User: What surface does the nanobody cover on this NIPSNAP domain-containing protein from Gemmatimonadota?

Target: MKTIHTSLAACLVIAAASGITETAGAQASTRAYREGSVIQVSYIRTKPGMFDRYMQYLDGPYKTNLEAQKAAGIVLDYGIYASDPRTPTDHDILLTVVYKNWGALDNLADRSDAIVNRALQSTPEQRAQQFIDRGAMRESLGSRTYQQLLLK

Starting nanobody: QVQLQESGGGLVQPGGSLRLSCAASGRIFRISNSSWFRQAPGKEREFVAVAYRSGGKTFYADSVQGRFTVSRDDAKNTVYLQMNSLKPEDTAVYYCAILVGGNYFIGDDYWGQGTQVTVSS

Here is the predicted structure of the unmutated complex.
């Protein structure tokens, strides 16, 4: 009872039959821009003397996590940037994660947890220890999510 | 802005019970995992329990399994730690922590100020 369950069920196109009237979508395409990917930016301030140790964490479990999510198609790309802080309270690192669109964020925690748990093969206690260790290296200053706008 | 406030600590005799509460300000509690950690004098901070946002799953350190219960009240933005059958080795400052953000292991995290629990004979 195995069947091909997929395929091209419903690429339904009625536009040919009603070729005279187009929907509001055609009018929306006259904007000077198109909507692109969605990027989450995390603002990080490393604690005194902890920059290199934090980079080791990013090169370890952080990278393993994001590479697994890239392989699963959840994350399109990610970046790590050093910033030039202008005040003692500014971030010195930005972490970026790129998603296809806003919908890619739906139930993200649930979807990413399953993938990361499989990739890391770690116990919840080991992951909690990483949480403790990471908090000793840096302060999270928050995050913001942006949508790329592409000029035509 | 996320602020965490622990309460419910105190002095209790061995075998007794306490219930810790951690109230989170703001709307982000319901998209976050909530955890309890503790730090005894002269020791490193250690994991106690976590209540995952998704599916209602919980996980406990071996040292508290069967004695402590973590739970969430999403309507009150509060996580609880019910501590039963307390022992002198449970004496510590207890911290609430939540992980906020779109990606579980790489999102923002926040810590409370801590509440003292003392179990004395």
């Amino acid at each position: 009872m195995k069947t091909i369950h997929t395929s091209l069920a419903a690429c339904l196109v009625i536009a040919a039959a009603s070729g005279i009237t187009e929907t509001a979508g055609a009018q929306a395409s006259t904007r000077a821009y198109r909507e692109g990917s969605v990027i989450q930016v995390s603002y990080i301030r490393t604690k005194p003397g902890m920059f290199d140790r934090y980079m080791q964490y990013l090169d370890g479990p952080y990278k393993t996590n994001l590479e697994a999510q890239k392989a699963a198609g959840i994350v399109l790309d990610y970046g790590i940037y050093a910033s030039d802080p202008r005040t003692p309270t500014d971030h010195d690192i930005l972490l970026t994660v790129v998603y296809k669109n806003w919908g890619a964020l739906d139930n993200l925690a649930d979807r990413s947890d399953a993938i990361v748990n499989r990739a890391l093969q770690s116990t919840p206690e080991q992951r909690a220890q990483q949480f403790i260790d990471r908090g000793a290296m840096r302060e999270s200053l928050g995050s913001r999510t942006y949508q790329q706008l592409l000029l035509k | 802005q996320v602020q965490l406030q622990e309460s419910g600590g105190g002095l209790v005799q061995p075998g007794g019970s306490l219930r810790l509460s951690c109230a989170a300000s703001g709307r982000i509690f319901r998209i976050s995992n909530s955890s309890w950690f503790r730090q005894a004098p002269g020791k490193e901070r250690e994991f106690v329990a976590v209540a995952y946002r998704s599916g209602g799953k919980t996980f406990y350190a071996d040292s508290v399994q069967g004695r402590f219960t973590v739970s969430r009240d999403d309507a009150k933005n509060t996580v609880y730690l019910q501590m039963n059958s307390l022992k002198p080795e449970d004496t510590a400052v207890y911290y609430c922590a939540i992980l906020v953000g779109g990606n579980y292991f790489i999102g923002d995290d926040y810590w409370g100020q801590g509440t003292q629990v003392t179990v004395s004979s």

Expert: The modelled site is mostly helical, with several strands alongside, though the starting design has no reliable placement. All structures and outcomes here are computed, with no experimental check. Numbering is sequential along each chain, not by an antibody scheme.

User: The first trial is F59K+D109N, in CDR2 and CDR3, where neither residue has known contacts. Does the nanobody bind more or less avidly?

Expert: Less avidly, the prediction says. Its placement remains uncertain, and the two changes cannot be judged separately.

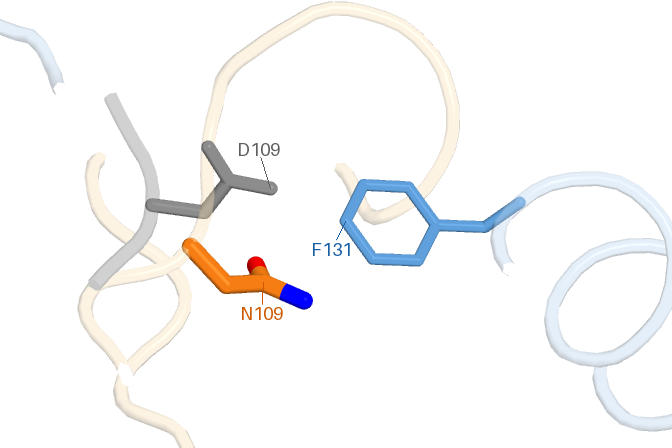
D109N appears near target Phe131, the old binder laid onto the new pose, with the old side chain gray, the new orange and target residues blue. In every panel, a dashed line is a polar contact in that particular model; some don't hold up in repeat predictions, and the text doesn't count them.

User: Is S54N, at a CDR2 serine with no established partner, neutral?

Expert: Yes, it is predicted to be neutral. Asn54 hydrogen-bonds to target Asp110, apparently too little to matter, so Ser54 stays.

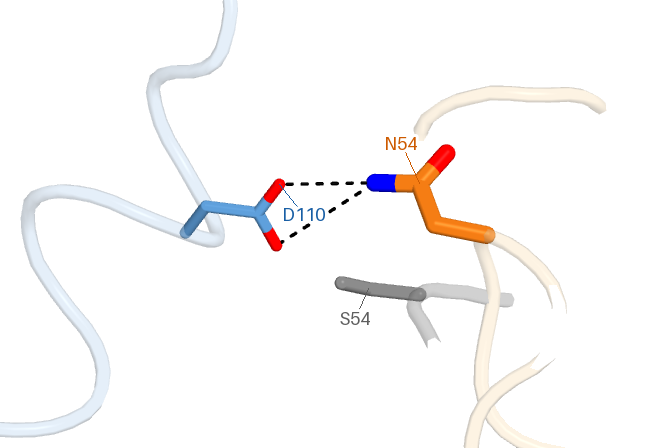
S54N is shown with target Asp110.

User: Ala97, at the base of CDR3, also has no known contacts. Does A97S improve binding?

Expert: No, predicted binding declines. Serine adds polarity, but without a trustworthy pose the cause is unclear.

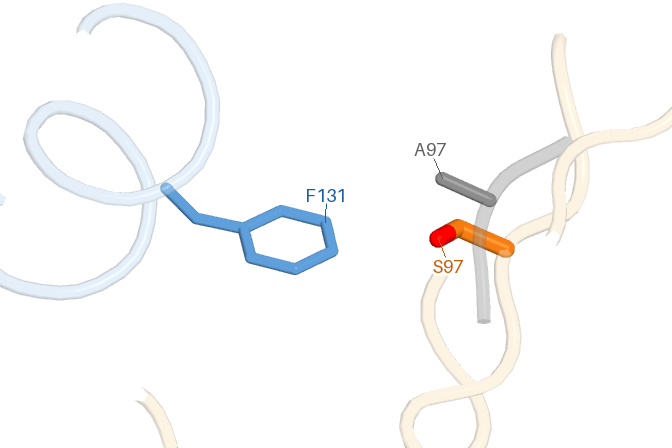
A97S is shown with target Phe131.

User: How does D109T, at the still unplaced aspartate, affect affinity?

Expert: It lowers predicted affinity. Threonine removes a negative charge, though no dependable contacts show whether that is why.

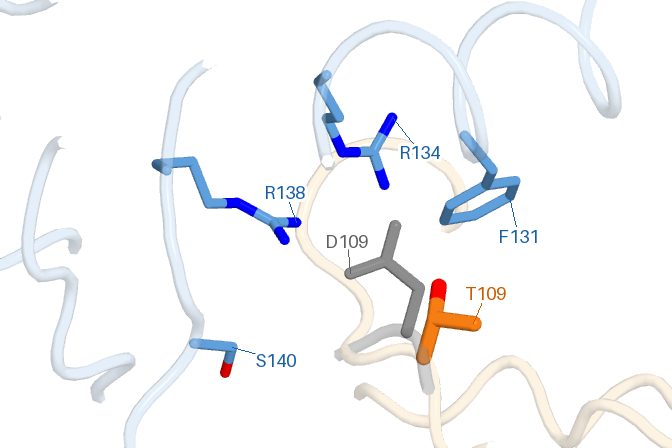
D109T appears with target Phe131, Arg134, Arg138 and Ser140.

User: Back at Ser54, is S54R an improvement?

Expert: No, it is predicted to be roughly equal. Arg54 forms a salt bridge with target Asp110, but as with asparagine, reaching that residue seems to add little.

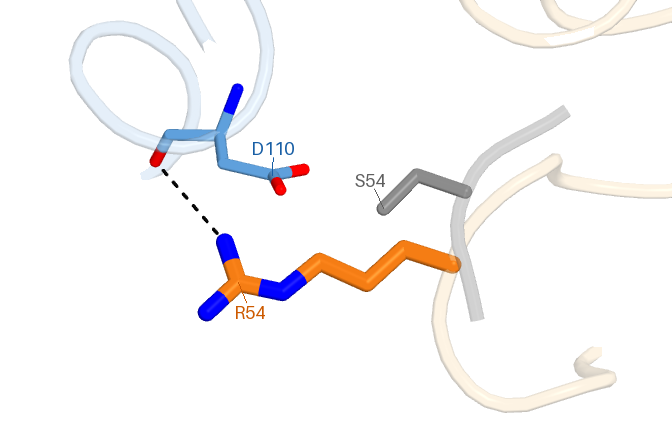
S54R is shown with target Asp110.

User: Does D109S make a better binder?

Expert: No, a poorer one in the prediction. This small polar side chain leaves the docking unresolved too.

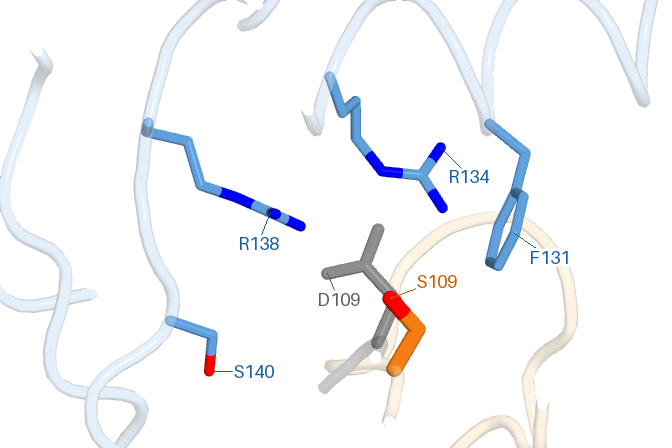
D109S appears with target Phe131, Arg134, Arg138 and Ser140.

User: With a hydrophobic residue there, D109V, is binding more or less avid?

Expert: Less avid, as modelled, again without a clear pose. Every replacement so far loses the charge, hinting that it matters. The starting sequence remains the best design so far.

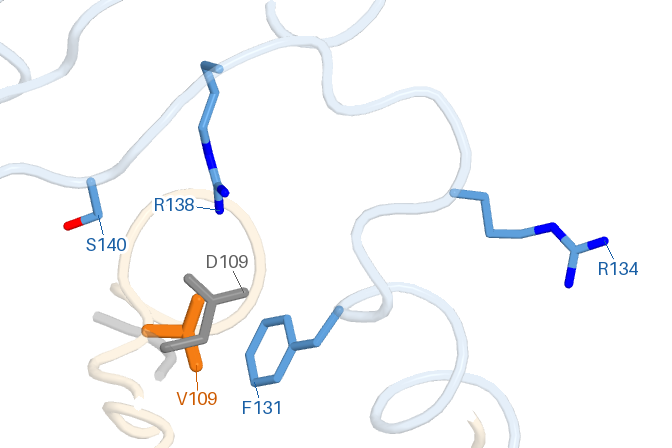
D109V appears with target Phe131, Arg134, Arg138 and Ser140.

User: Gly102 in CDR3 has no known contacts. Is G102F neutral?

Expert: No, it brings a large predicted benefit and is carried forward. Phe102 rests against target Leu105 and Leu108. A ring where there was no side chain probably anchors the loop on this hydrophobic patch.

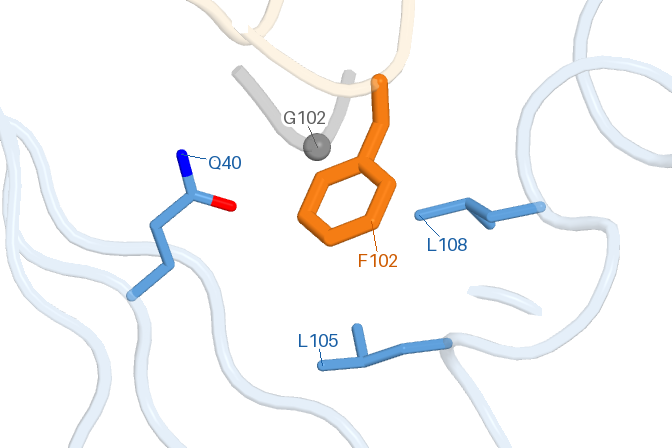
G102F appears with target Gln40, Leu105 and Leu108.

User: In that design, binder Tyr104 lies against target Arg127. Does Y104F improve binding?

Expert: Yes, predicted binding improves greatly, and the change is kept. Phe104 nestles among target Leu120, Gln130, Phe131 and Arg134, with a backbone hydrogen bond to Arg134. Binder Asn103 gains target Val116, while binder Ser54 and Phe105 lose target Asp110 and Tyr57, respectively. Shedding the hydroxyl likely lets the ring settle where a polar group is costly to bury.

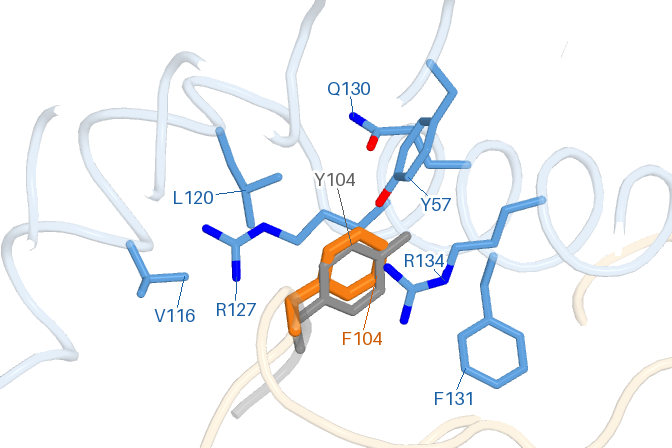
Y104F appears with target Leu120, Arg127, Gln130, Phe131 and Arg134.

User: How does F104I, replacing that nestled ring, affect affinity?

Expert: Predicted affinity falls sharply. Ile104 touches target Asp113 instead, and binder Asn103 trades target Ser112 and Val116 for Gln69. The loop seems to shift when a shorter, branched side chain cannot fill the ring's space.

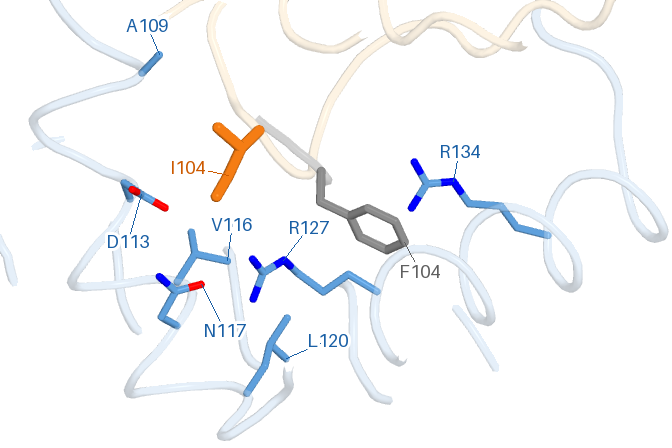
F104I appears with target Asp113, Leu120 and Arg134.

User: Binder Asp109 now touches target Phe131, forms salt bridges with Arg134 and Arg138, and makes a backbone hydrogen bond to Ser140. Is D109N alone an improvement?

Expert: No, it is predicted to be a large step backward, and the pose becomes unreliable. Asparagine has nearly the same shape but no charge, so the salt bridges look essential, which also fits the earlier replacements.

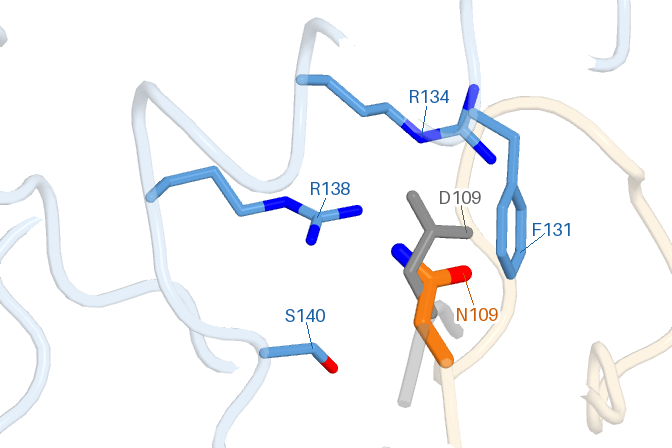
D109N appears with target Phe131, Arg134, Arg138 and Ser140.

User: Binder Arg30 in CDR1 grazes target Ala109, while binder Phe105 contacts target Pro61, Tyr62, Asn65, Val116 and Leu120. Is R30V+F105T a better binder?

Expert: No, it is predicted to be poorer. Val30 has no lasting contact, and Thr105 keeps only Tyr62 and Asn65, hydrogen-bonding to the latter. Lost hydrophobic coverage is a plausible cause, though neither change is tested alone.

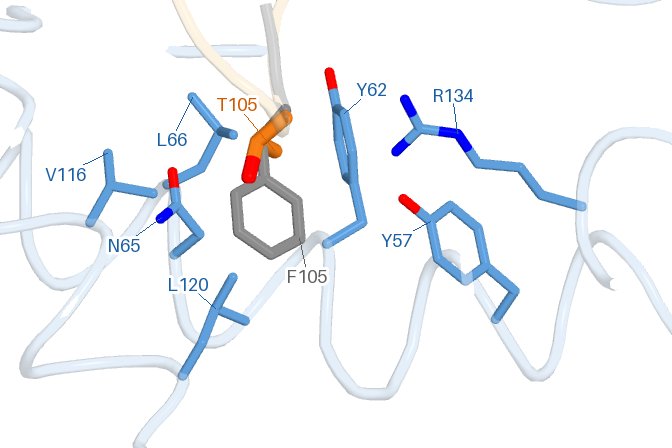
F105T appears with target Tyr62, Asn65, Val116 and Leu120.

User: Binder Asn33 in CDR1 has no consistent partner, and binder Ile106 touches target Val97. Is N33F+I106Q more or less avid?

Expert: More avid in the prediction, making it the best design so far. Phe33 meets target Phe131, as binder Leu99 now does, and Gln106 hydrogen-bonds to target Gln69 and Tyr99. Aromatic packing, better matched polar groups, or both could be responsible.

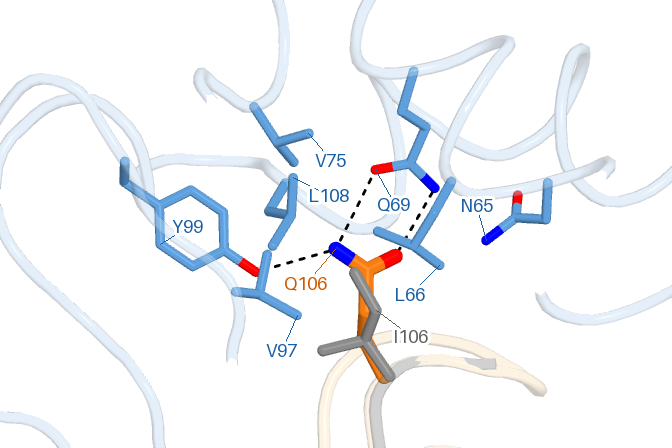
I106Q appears with target Gln69, Val97 and Tyr99.

User: Is L99F neutral, at that binder leucine beside target Phe131?

Expert: No, it is predicted to be detrimental. Phe99 still touches Phe131, but binder Phe47 loses target Glu125. The extra bulk may nudge the framework away.

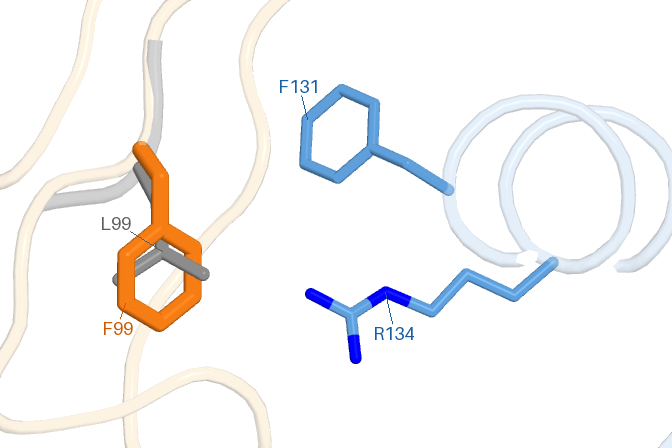
L99F appears with target Phe131 and Arg134.

User: D109P+Y110F replaces the salt-bridging aspartate and a binder tyrosine that skims target Ser140, Leu141 and Gly142. Does binding improve?

Expert: No, predicted binding declines steeply, and no dependable pose remains. Losing the charge could suffice, and proline also constrains the backbone. The share due to Y110F is unknown.

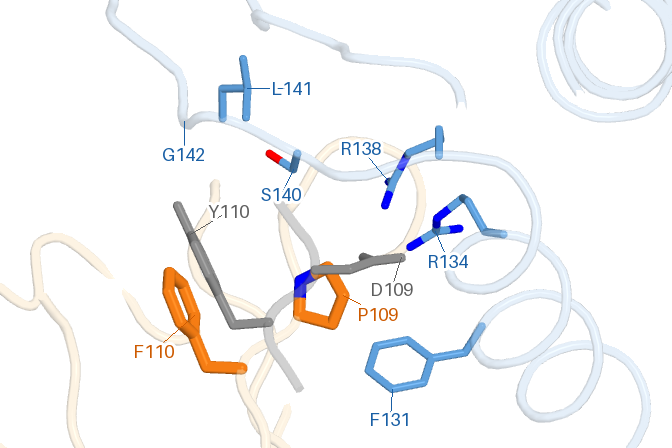
D109P+Y110F appears with target Arg134, Arg138, Ser140, Leu141 and Gly142.

User: How does F104W, enlarging the ring between target Leu120 and Phe131, affect affinity?

Expert: It lowers predicted affinity. Trp104 keeps the old contacts and adds target Tyr57 and Arg127, but binder Phe47 loses target Glu125 and binder Leu99 loses target Phe131. Given the tyrosine and isoleucine results, this pocket seems sized for phenylalanine.

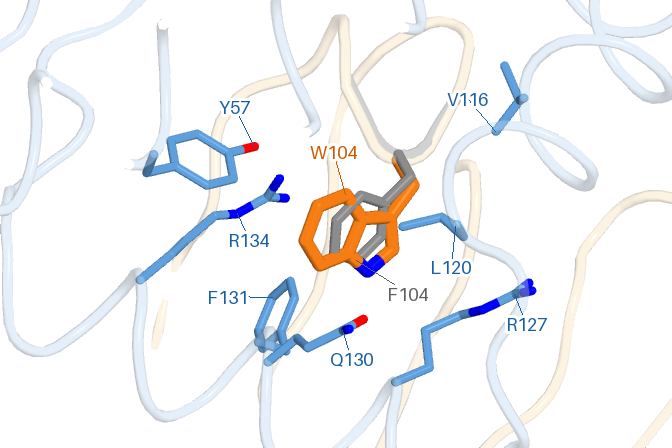
F104W appears with target Tyr57, Leu120, Arg127, Phe131 and Arg134.

User: Is L99W+Y110L an improvement, replacing the leucine against target Phe131 and the tyrosine skimming the strand?

Expert: No, the prediction is far worse. Trp99 reaches target Phe131 and Arg134, while Leu110 holds no contact. Binder Asp109 loses its Arg134 salt bridge, and binder Phe37 and Phe47 lose target Ala128 and Glu125, respectively. Crowding at 99 would fit the L99F result, but Y110L may contribute.

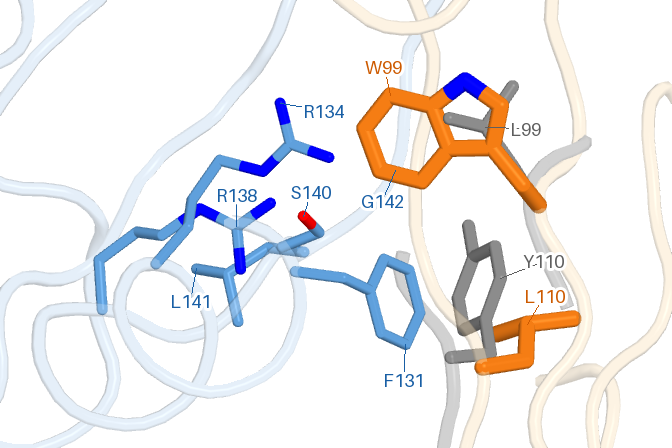
L99W+Y110L appears with target Phe131, Arg134, Ser140, Leu141 and Gly142.

User: Binder Ala97 touches target Phe131, and binder Gln106 hydrogen-bonds to target Gln69 and Tyr99. Is A97M+Q106W a better binder?

Expert: No, it is predicted to be much poorer. Met97 still meets Phe131. Trp106 keeps the Tyr99 bond and lies against target Asn65, Leu66, Gln69 and Val97, but binder Asn103 and Phe104 lose target Val116 and Leu120, respectively. Either larger side chain could be displacing the loop.

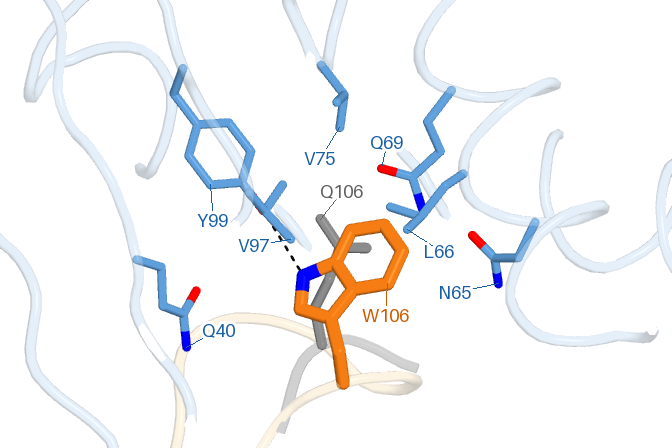
Q106W appears with target Asn65, Leu66, Gln69, Val97 and Tyr99.

User: Which design is best overall?

Expert: The one carrying N33F+G102F+Y104F+I106Q, predicted to bind far better than the start, with a confidently modelled interface.

Final nanobody: QVQLQESGGGLVQPGGSLRLSCAASGRIFRISFSSWFRQAPGKEREFVAVAYRSGGKTFYADSVQGRFTVSRDDAKNTVYLQMNSLKPEDTAVYYCAILVGFNFFQGDDYWGQGTQVTVSS

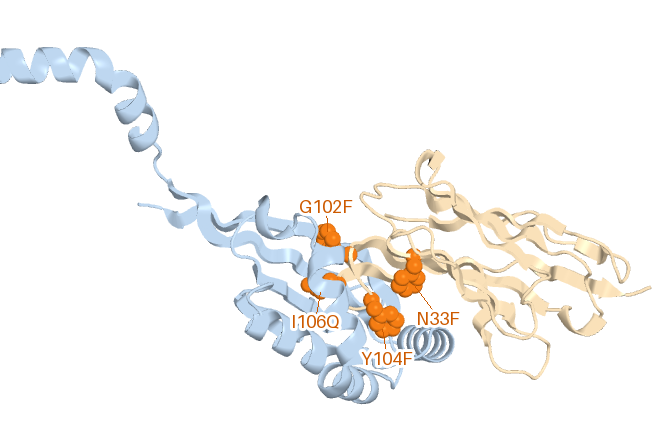
The whole final complex shows the target in pale blue, the binder in pale orange and changed side chains as orange spheres.

User: What does this target want from a binder?

Expert: The predictions favor a CDR3 with phenylalanine at 102 against target Leu108, at 104 between target Leu120 and Phe131, and probably at 105 beside target Pro61 and Tyr62. They strongly favor aspartate at 109, facing target Arg134 and Arg138. Binder Asn103, Gln106 and Asp108 supply hydrogen bonds, while binder Phe33, Phe37, Ala97, Leu99 and Trp111 surround target Phe131. Phe33 and Gln106 are supported only as a pair.

They disfavor removing the charge at 109, using tyrosine, isoleucine or tryptophan at 104, and enlarging 99. Serine at 97 fares worse, as does combined bulk at 97 and 106, and reaching target Asp110 from 54 brings no evident gain. Added contacts seem to help only when the rest of the interface stays seated.